Fitting a minibinder to a basic patch on an HNH nuclease domain protein

This site on an HNH nuclease domain-containing protein from Bacillota is crowded with lysines and arginines, next to a tyrosine and a short acidic loop. A binder has to bury parts of those long, flexible side chains while leaving their charges paired or in water. All structures here were computed, and each outcome rests on a model's assessment of the interface, not on measurement.

Target sequence: MFDYYHRKWKKKQKHILRLDKYKDRVAAMYGRTEEATTVHHIYPAEEYPEYAWCDWNLISVSQGSHNKLENRKTGELTVLGRQLMDITIPGRDWRNKA

Starting 91-residue minibinder: MLEEARERVERMYEKERDPDVEPTNDDYAAWISALKELIEALRRELREARDPRRRREVAREIRVEEKLLKIIKRERREDREEERERRRARR

The two are predicted to dock like this:
Amino acid sequence: MFDYYHRKWKKKQKHILRLDKYKDRVAAMYGRTEEATTVHHIYPAEEYPEYAWCDWNLISVSQGSHNKLENRKTGELTVLGRQLMDITIPGRDWRNKA
Amino acid sequence: MLEEARERVERMYEKERDPDVEPTNDDYAAWISALKELIEALRRELREARDPRRRREVAREIRVEEKLLKIIKRERREDREEERERRRARR
């Protein structure tokens, strides 16, 4: 069960990275082109397990952006991480704009 | 031309919209080919550009796309190794 869950999560991460074309979507908000290497939970998975697998809650980031959004030692959101969460509407598909 | 190369790469990523469809070996080959064409088109743009800001932007884009090419090549190798392991397990 753990091995199945771990493999399922790795597949999900690869899916999100490919949706974002392996580019850091947070850096893009500031006009920078950066490679994404991981996926960040906008709403933290521990507090919002119901959102943990939702595409709208998952965003591709570089390590640099990830460090700006989440405290590496505590796992808690920084001020910037909370700001991103505050502007993200649950259930809204922000990737598919008209 | 550069616009055509960008569009080709974009089309290759659109296959990912269905997470239940896994890339085939041919899909990886097409992604790699499209990325190589994009990188070559960007290199031509860099050779022709005179504006320092434009040159910096193109150079950064090349570095990012080269990293992405390495990633897609690695994923192709990992996918092939996983398939070999599944075949061994069935024996």
């Amino acid at each position: 069960m753990f091995d199945y869950y771990h493999r399922k999560w790795k597949k999900k991460q690869k899916h999100i990275l490919r949706l974002d074309k392996y580019k850091d979507r947070v850096a893009a908000m500031y006009g920078r082109t950066e490679e994404a290497t991981t996926v960040h939970h906008i709403y933290p998975a521990e507090e919002y397990p119901e959102y943990a697998w939702c595409d709208w809650n998952l965003i591709s980031v570089s390590q640099g952006s990830h460090n700006k959004l989440e405290n590496r030692k505590t796992g808690e959101l920084t001020v910037l991480g909370r700001q991103l969460m505050d502007i993200t509407i649950p259930g809204r598909d922000w990737r598919n704009k008209a | 031309m550069l616009e055509e190369a960008r569009e080709r790469v974009e089309r290759m990523y659109e296959k990912e919209r269905d997470p239940d469809v896994e890339p085939t070996n041919d899909d990886y080959a097409a992604w790699i080919s499209a990325l190589k064409e994009l990188i070559e088109a960007l290199r031509r743009e860099l050779r022709e550009a005179r504006d320092p800001r434009r040159r910096r932007e193109v150079a950064r884009e090349i570095r990012v796309e080269e990293k992405l090419l390495k990633i897609i090549k690695r994923e192709r190798r990992e996918d092939r190794e996983e398939e070999r392991e599944r075949r061994r397990a069935r024996r």

In the starting model, the binder's first helix lay against target H15, R18 and K21, and its second helix also reached R18. Its third helix set L68, I71 and I72 around target Y22 and ran past the target loop from T33 to E35.

With V64→P, I72→L and E75→L, predicted binding deteriorated. V64 had rested on target T33 and E34, I72 on target Y22, and E75 had made polar bonds to target R18 and Y22. The mutant could not be placed reliably. Proline may have disrupted helix 3, but its effect was not isolated.

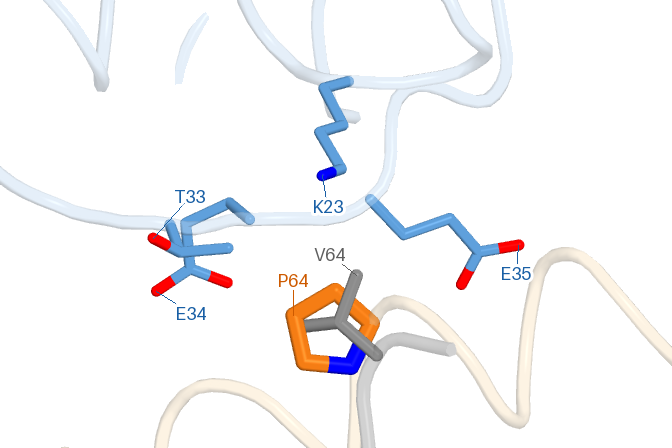
V64→P overlaid on the earlier pose near target K23, T33, E34 and E35, with the old side chain gray, the new one orange and target residues blue. Only one of the repeated predictions is pictured each time, with dashes for its possible hydrogen bonds; some don't hold up in repeat predictions, and the text doesn't count them.

The D20→P mutant was predicted to outperform the running best and replaced it. The loop aspartate had only grazed target K11, whereas proline lay against target H15, and binder V64 gained contact with target K23. Proline restricts the backbone, so it may have steadied the loop.

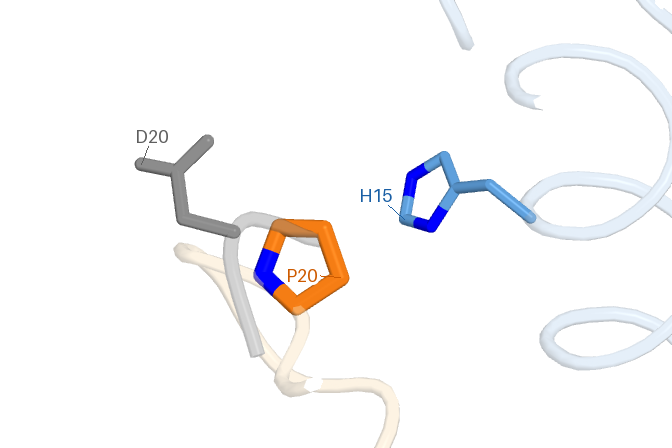
D20→P beside target H15, with the old binder overlaid on the new pose.

After Y13→S, the complex was expected to form less readily. This helix 1 tyrosine had spanned target R18, K21 and Y22. Serine reached only K21 and the binder shifted, suggesting that the large ring helped seat it.

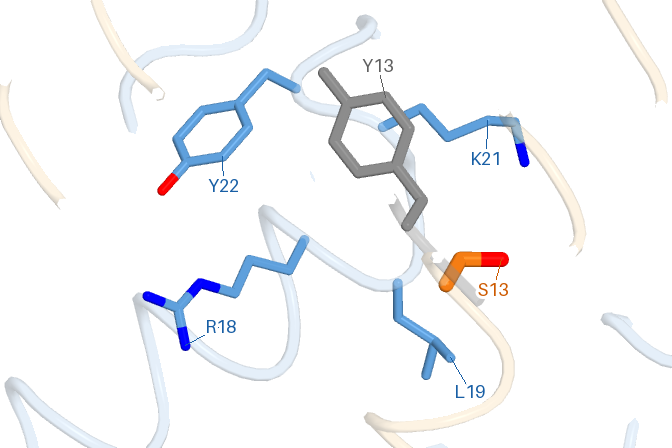
Y13→S with target R18, L19, K21 and Y22.

For E10→Y with V64→H, modelled binding deteriorated sharply. E10 in helix 1 had formed a salt bridge with target K21, and V64 had nestled between target K23 and the acidic loop. No dependable pose emerged, and either the lost charge or the added bulk could have been responsible.

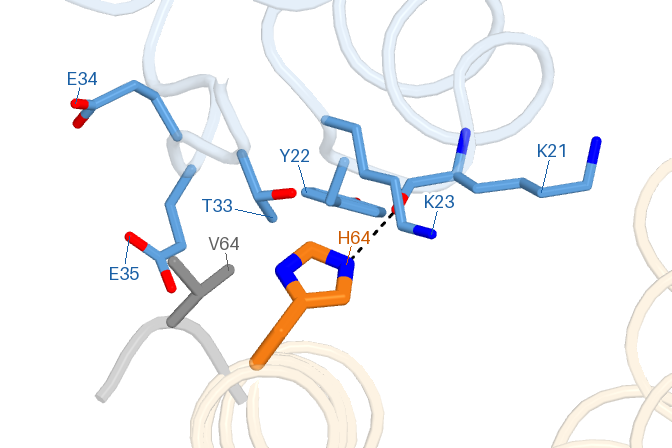
V64→H among target K21 to K23 and T33 to E35.

The mutant carrying Y13→N and V64→I fell far short of the running best in the prediction. It gave up the ring beside target K21 and enlarged the side chain facing the acidic loop. Without a trustworthy pose, neither substitution could be singled out.

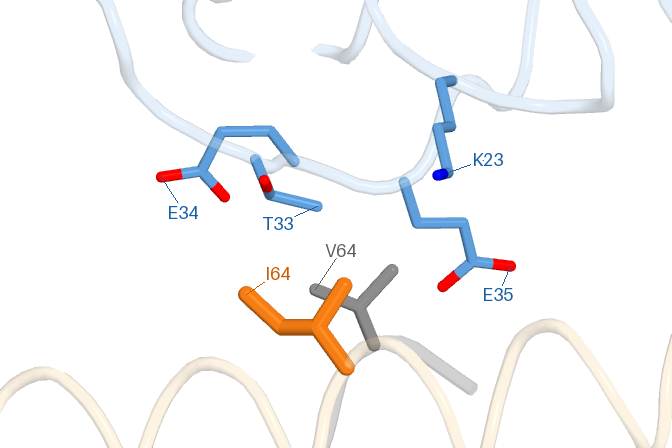
V64→I with target K23, T33, E34 and E35.

E16→A was predicted to make the complex form less readily. The helix 1 glutamate had hydrogen-bonded to target H15 and leaned on target R18 and L19. The mutant's placement was uncertain, perhaps because those contacts were removed with nothing to compensate.

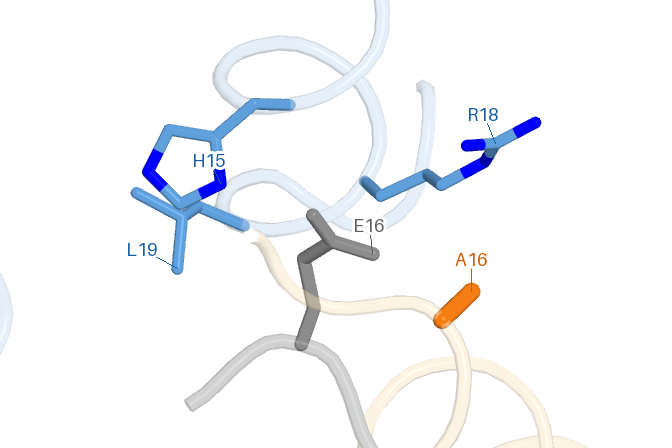
E16→A overlaid on the earlier pose near target H15, R18 and L19.

With P23→V and E65→P, computed binding worsened greatly. Loop residue P23 had only brushed target R18, while E65 had paired with target K23. No reliable pose remained. Proline at 65 removes both a charge and a helical backbone hydrogen bond, making it a plausible but unproven cause.

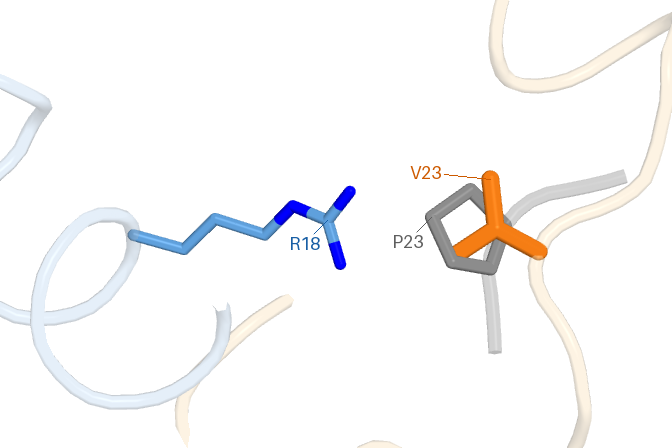
P23→V overlaid on the earlier pose beside target R18.

The L68→T mutant far outperformed the running best in predicted binding and was carried forward. Both side chains touched target Y22, so the local contacts did not explain the gain. Elsewhere, binder R60 no longer sat close to target R32, which may have eased charge repulsion.

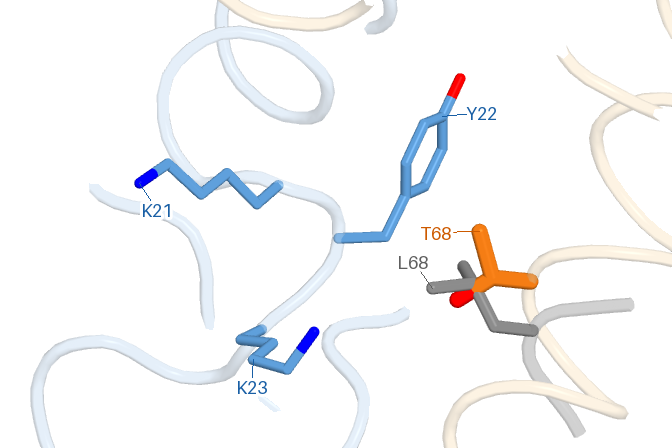
L68→T with target K21, Y22 and K23.

After D18→R, V64→H and I71→M, the complex was expected to form much less readily. Loop residue 18 lost its like-charge approach to target D55, and methionine stayed on target Y22. Histidine hydrogen-bonded to target E35 and the K21 backbone, but no longer touched target T33 or E34. Binder P20 also left target H15, and binder Y28 lost its bond to target R18. The new polar bonds apparently did not repay such losses.

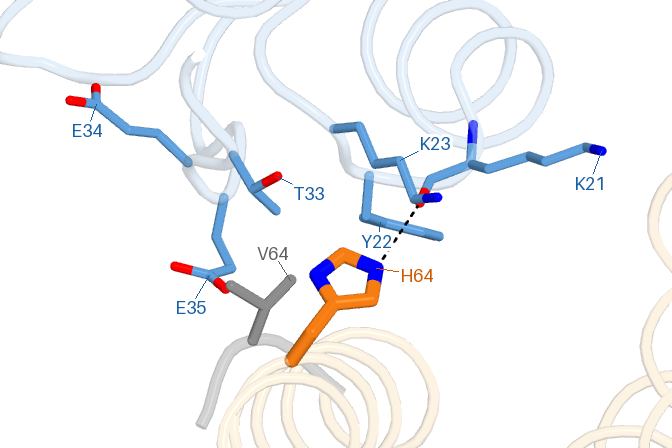
V64→H with target K21, Y22, K23, T33, E34 and E35.

For E16→R, P20→R and E75→M, predicted binding dropped steeply. E16 and P20 had both touched target H15, and E75 had bonded to target R18 and Y22. The model found no convincing arrangement. Adding arginines while removing acids probably suited this basic surface poorly.

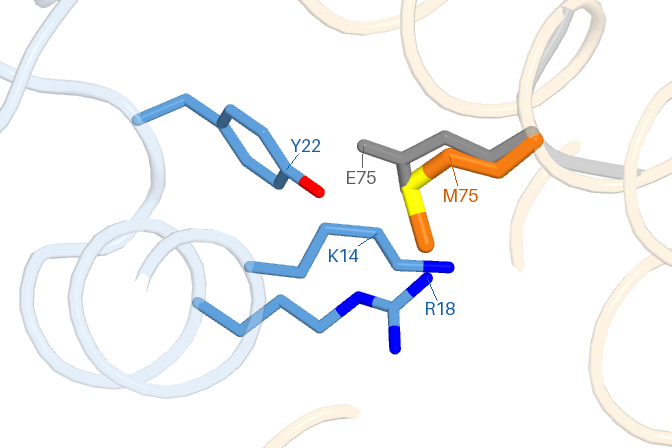
E75→M overlaid on the earlier pose near target K14, R18 and Y22.

The mutant with K67→R, T68→I and K70→A beat the running best in the prediction and took its place. Arginine kept the lysine's contact with target E35 and added a salt bridge. Isoleucine extended beyond target Y22 to K23 and E35, while position 70 had no lasting contact before or after. Charge pairing and broader packing may both have helped.

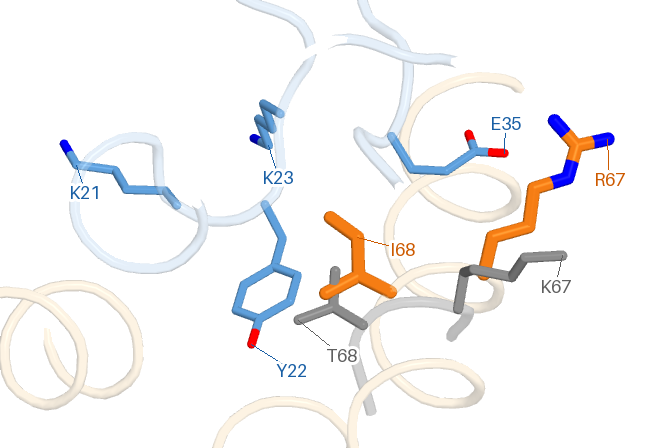
T68→I and K67→R with target K21, Y22, K23 and E35.

With Y13→F, the complex was predicted to form far less readily. Phenylalanine still covered target R18, K21 and Y22, but the hydrogen bond to the K21 backbone was gone, and binder W31 lost contact with target Y22. Since only a hydroxyl was removed, that bond likely helped fix the ring's position.

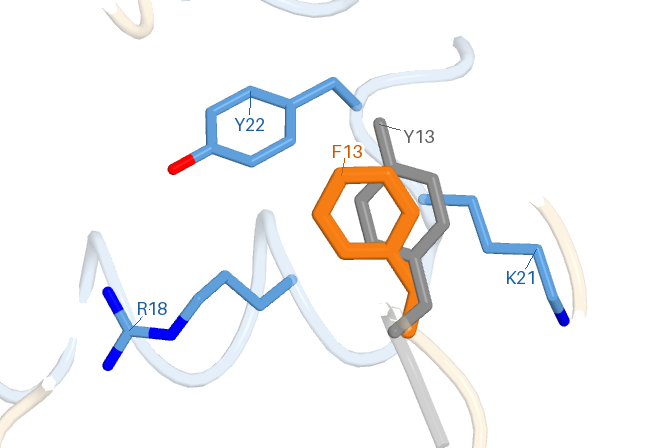
Y13→F with target R18, K21 and Y22.

For E16→L, P19→S and E75→F, modelled binding deteriorated severely. Leucine gave up the glutamate's bonds to target H15 and R18, and loop position 19 stayed out of steady contact. Phenylalanine lay against target K14, L17 and Y22 but could not replace the hydrogen bond from E75 to Y22. Either glutamate's loss might have mattered.

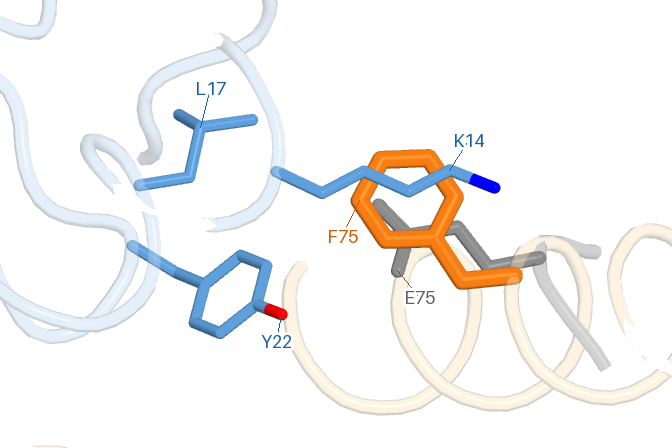
E75→F with target K14, L17 and Y22.

The P23→G mutant was predicted to underperform the running best. Proline by then rested on target R18, whereas glycine made no stable contact, and binder P20 came off target H15. A more flexible loop would account for both losses.

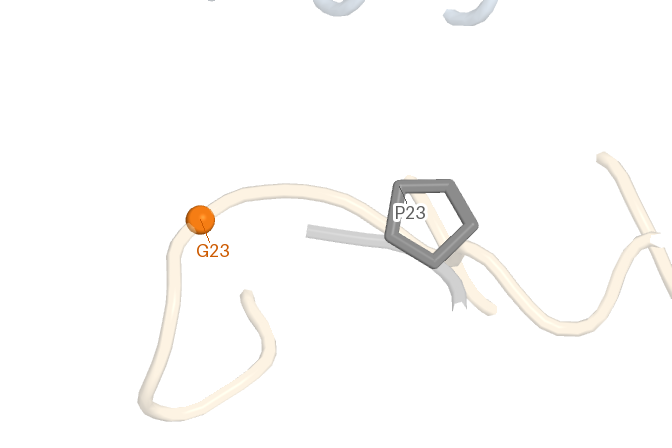
P23→G, with the old binder overlaid on the new pose and no target residue near enough to draw.

After M12→L, the complex was expected to form much less readily. Neither side chain at this helix 1 position held a target contact, so the interface offered no explanation. An effect on the binder's own packing was possible.

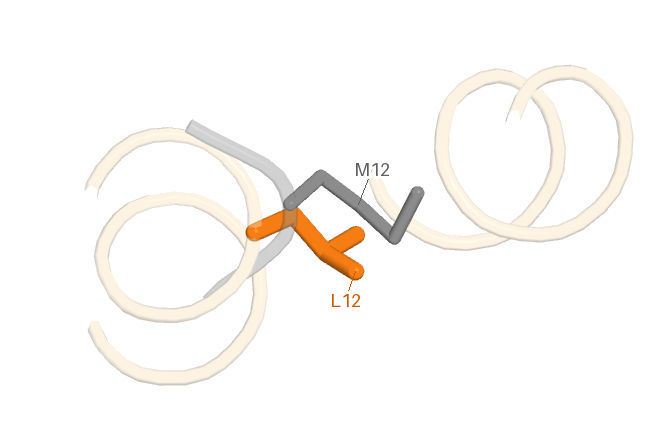
M12→L, with no target residue near enough to draw.

With R60→E, I68→T and R86→K, predicted binding declined. Glutamate removed the like-charge approach to target R32 and touched target T33, but lost the hydrogen bond to its backbone. Threonine kept only target Y22, and position 86 remained out of steady contact. Binder Y13 also lost its bond to the target K21 backbone, which may have contributed.

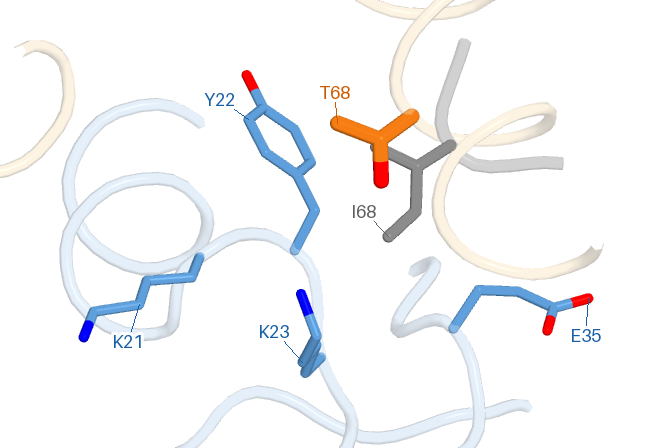
I68→T with target K21, Y22, K23 and E35.

The mutant with E16→L and R87→A surpassed the running best in computed binding and was kept. Leucine merely skimmed target R18, giving up the glutamate's polar bonds, and position 87 had no steady contact either way. However, binder E22 now formed a salt bridge with target R18, and binder R17 reached target L19, which may have compensated. This suggested that leucine alone did not explain the earlier setback alongside P19→S and E75→F.

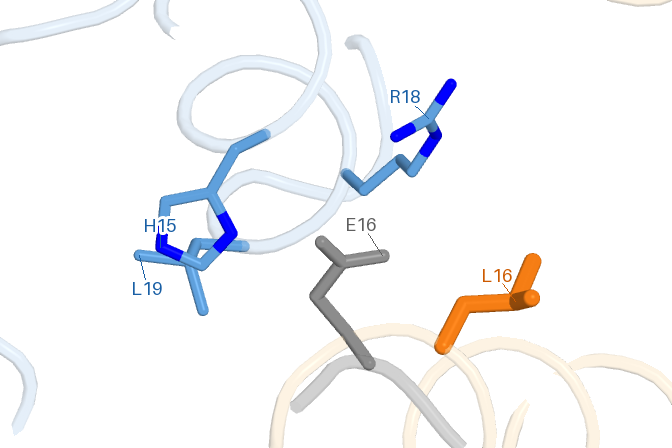
E16→L with target H15, R18 and L19.

That mutant was the best overall, with a confidently modelled interface and far better predicted binding than the start. It carried E16→L, D20→P, K67→R, L68→I (by way of threonine), K70→A and R87→A.

Final sequence: MLEEARERVERMYEKLRDPPVEPTNDDYAAWISALKELIEALRRELREARDPRRRREVAREIRVEERILAIIKRERREDREEERERARARR

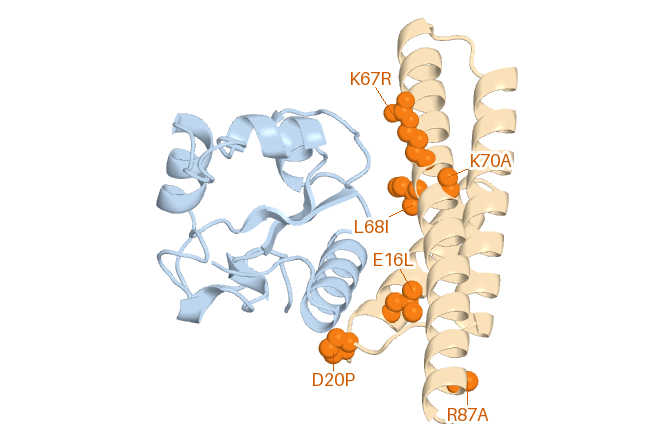
The final complex, with the target pale blue, the binder pale orange and side chains that differ from the start as orange spheres.

The predictions favored a binder that surrounds target Y22 with nonpolar side chains, here W31, I68, I71 and I72, while binder E75 hydrogen-bonds to it. At binder position 68, threonine clearly beat leucine, and isoleucine came out ahead of threonine only in combined mutants. The clearest preference was for tyrosine at binder position 13, supplying both a ring and a hydroxyl for the target K21 backbone. Around this core, the favored design paired its acids E10, E22 and E65 with target K21, R18 and K23 respectively, and its R67 with target E35.

The predictions also favored binder prolines at loop positions 20 and 23, and methionine at 12 despite its lack of target contact. The compact V64 and acidic E75 looked worth keeping, although their replacements were only tried alongside other substitutions. On this evidence, the things to avoid are proline within helix 3, glycine at loop position 23, extra positive charge facing the target's basic helix, and new polar bonds that come at the cost of existing packing.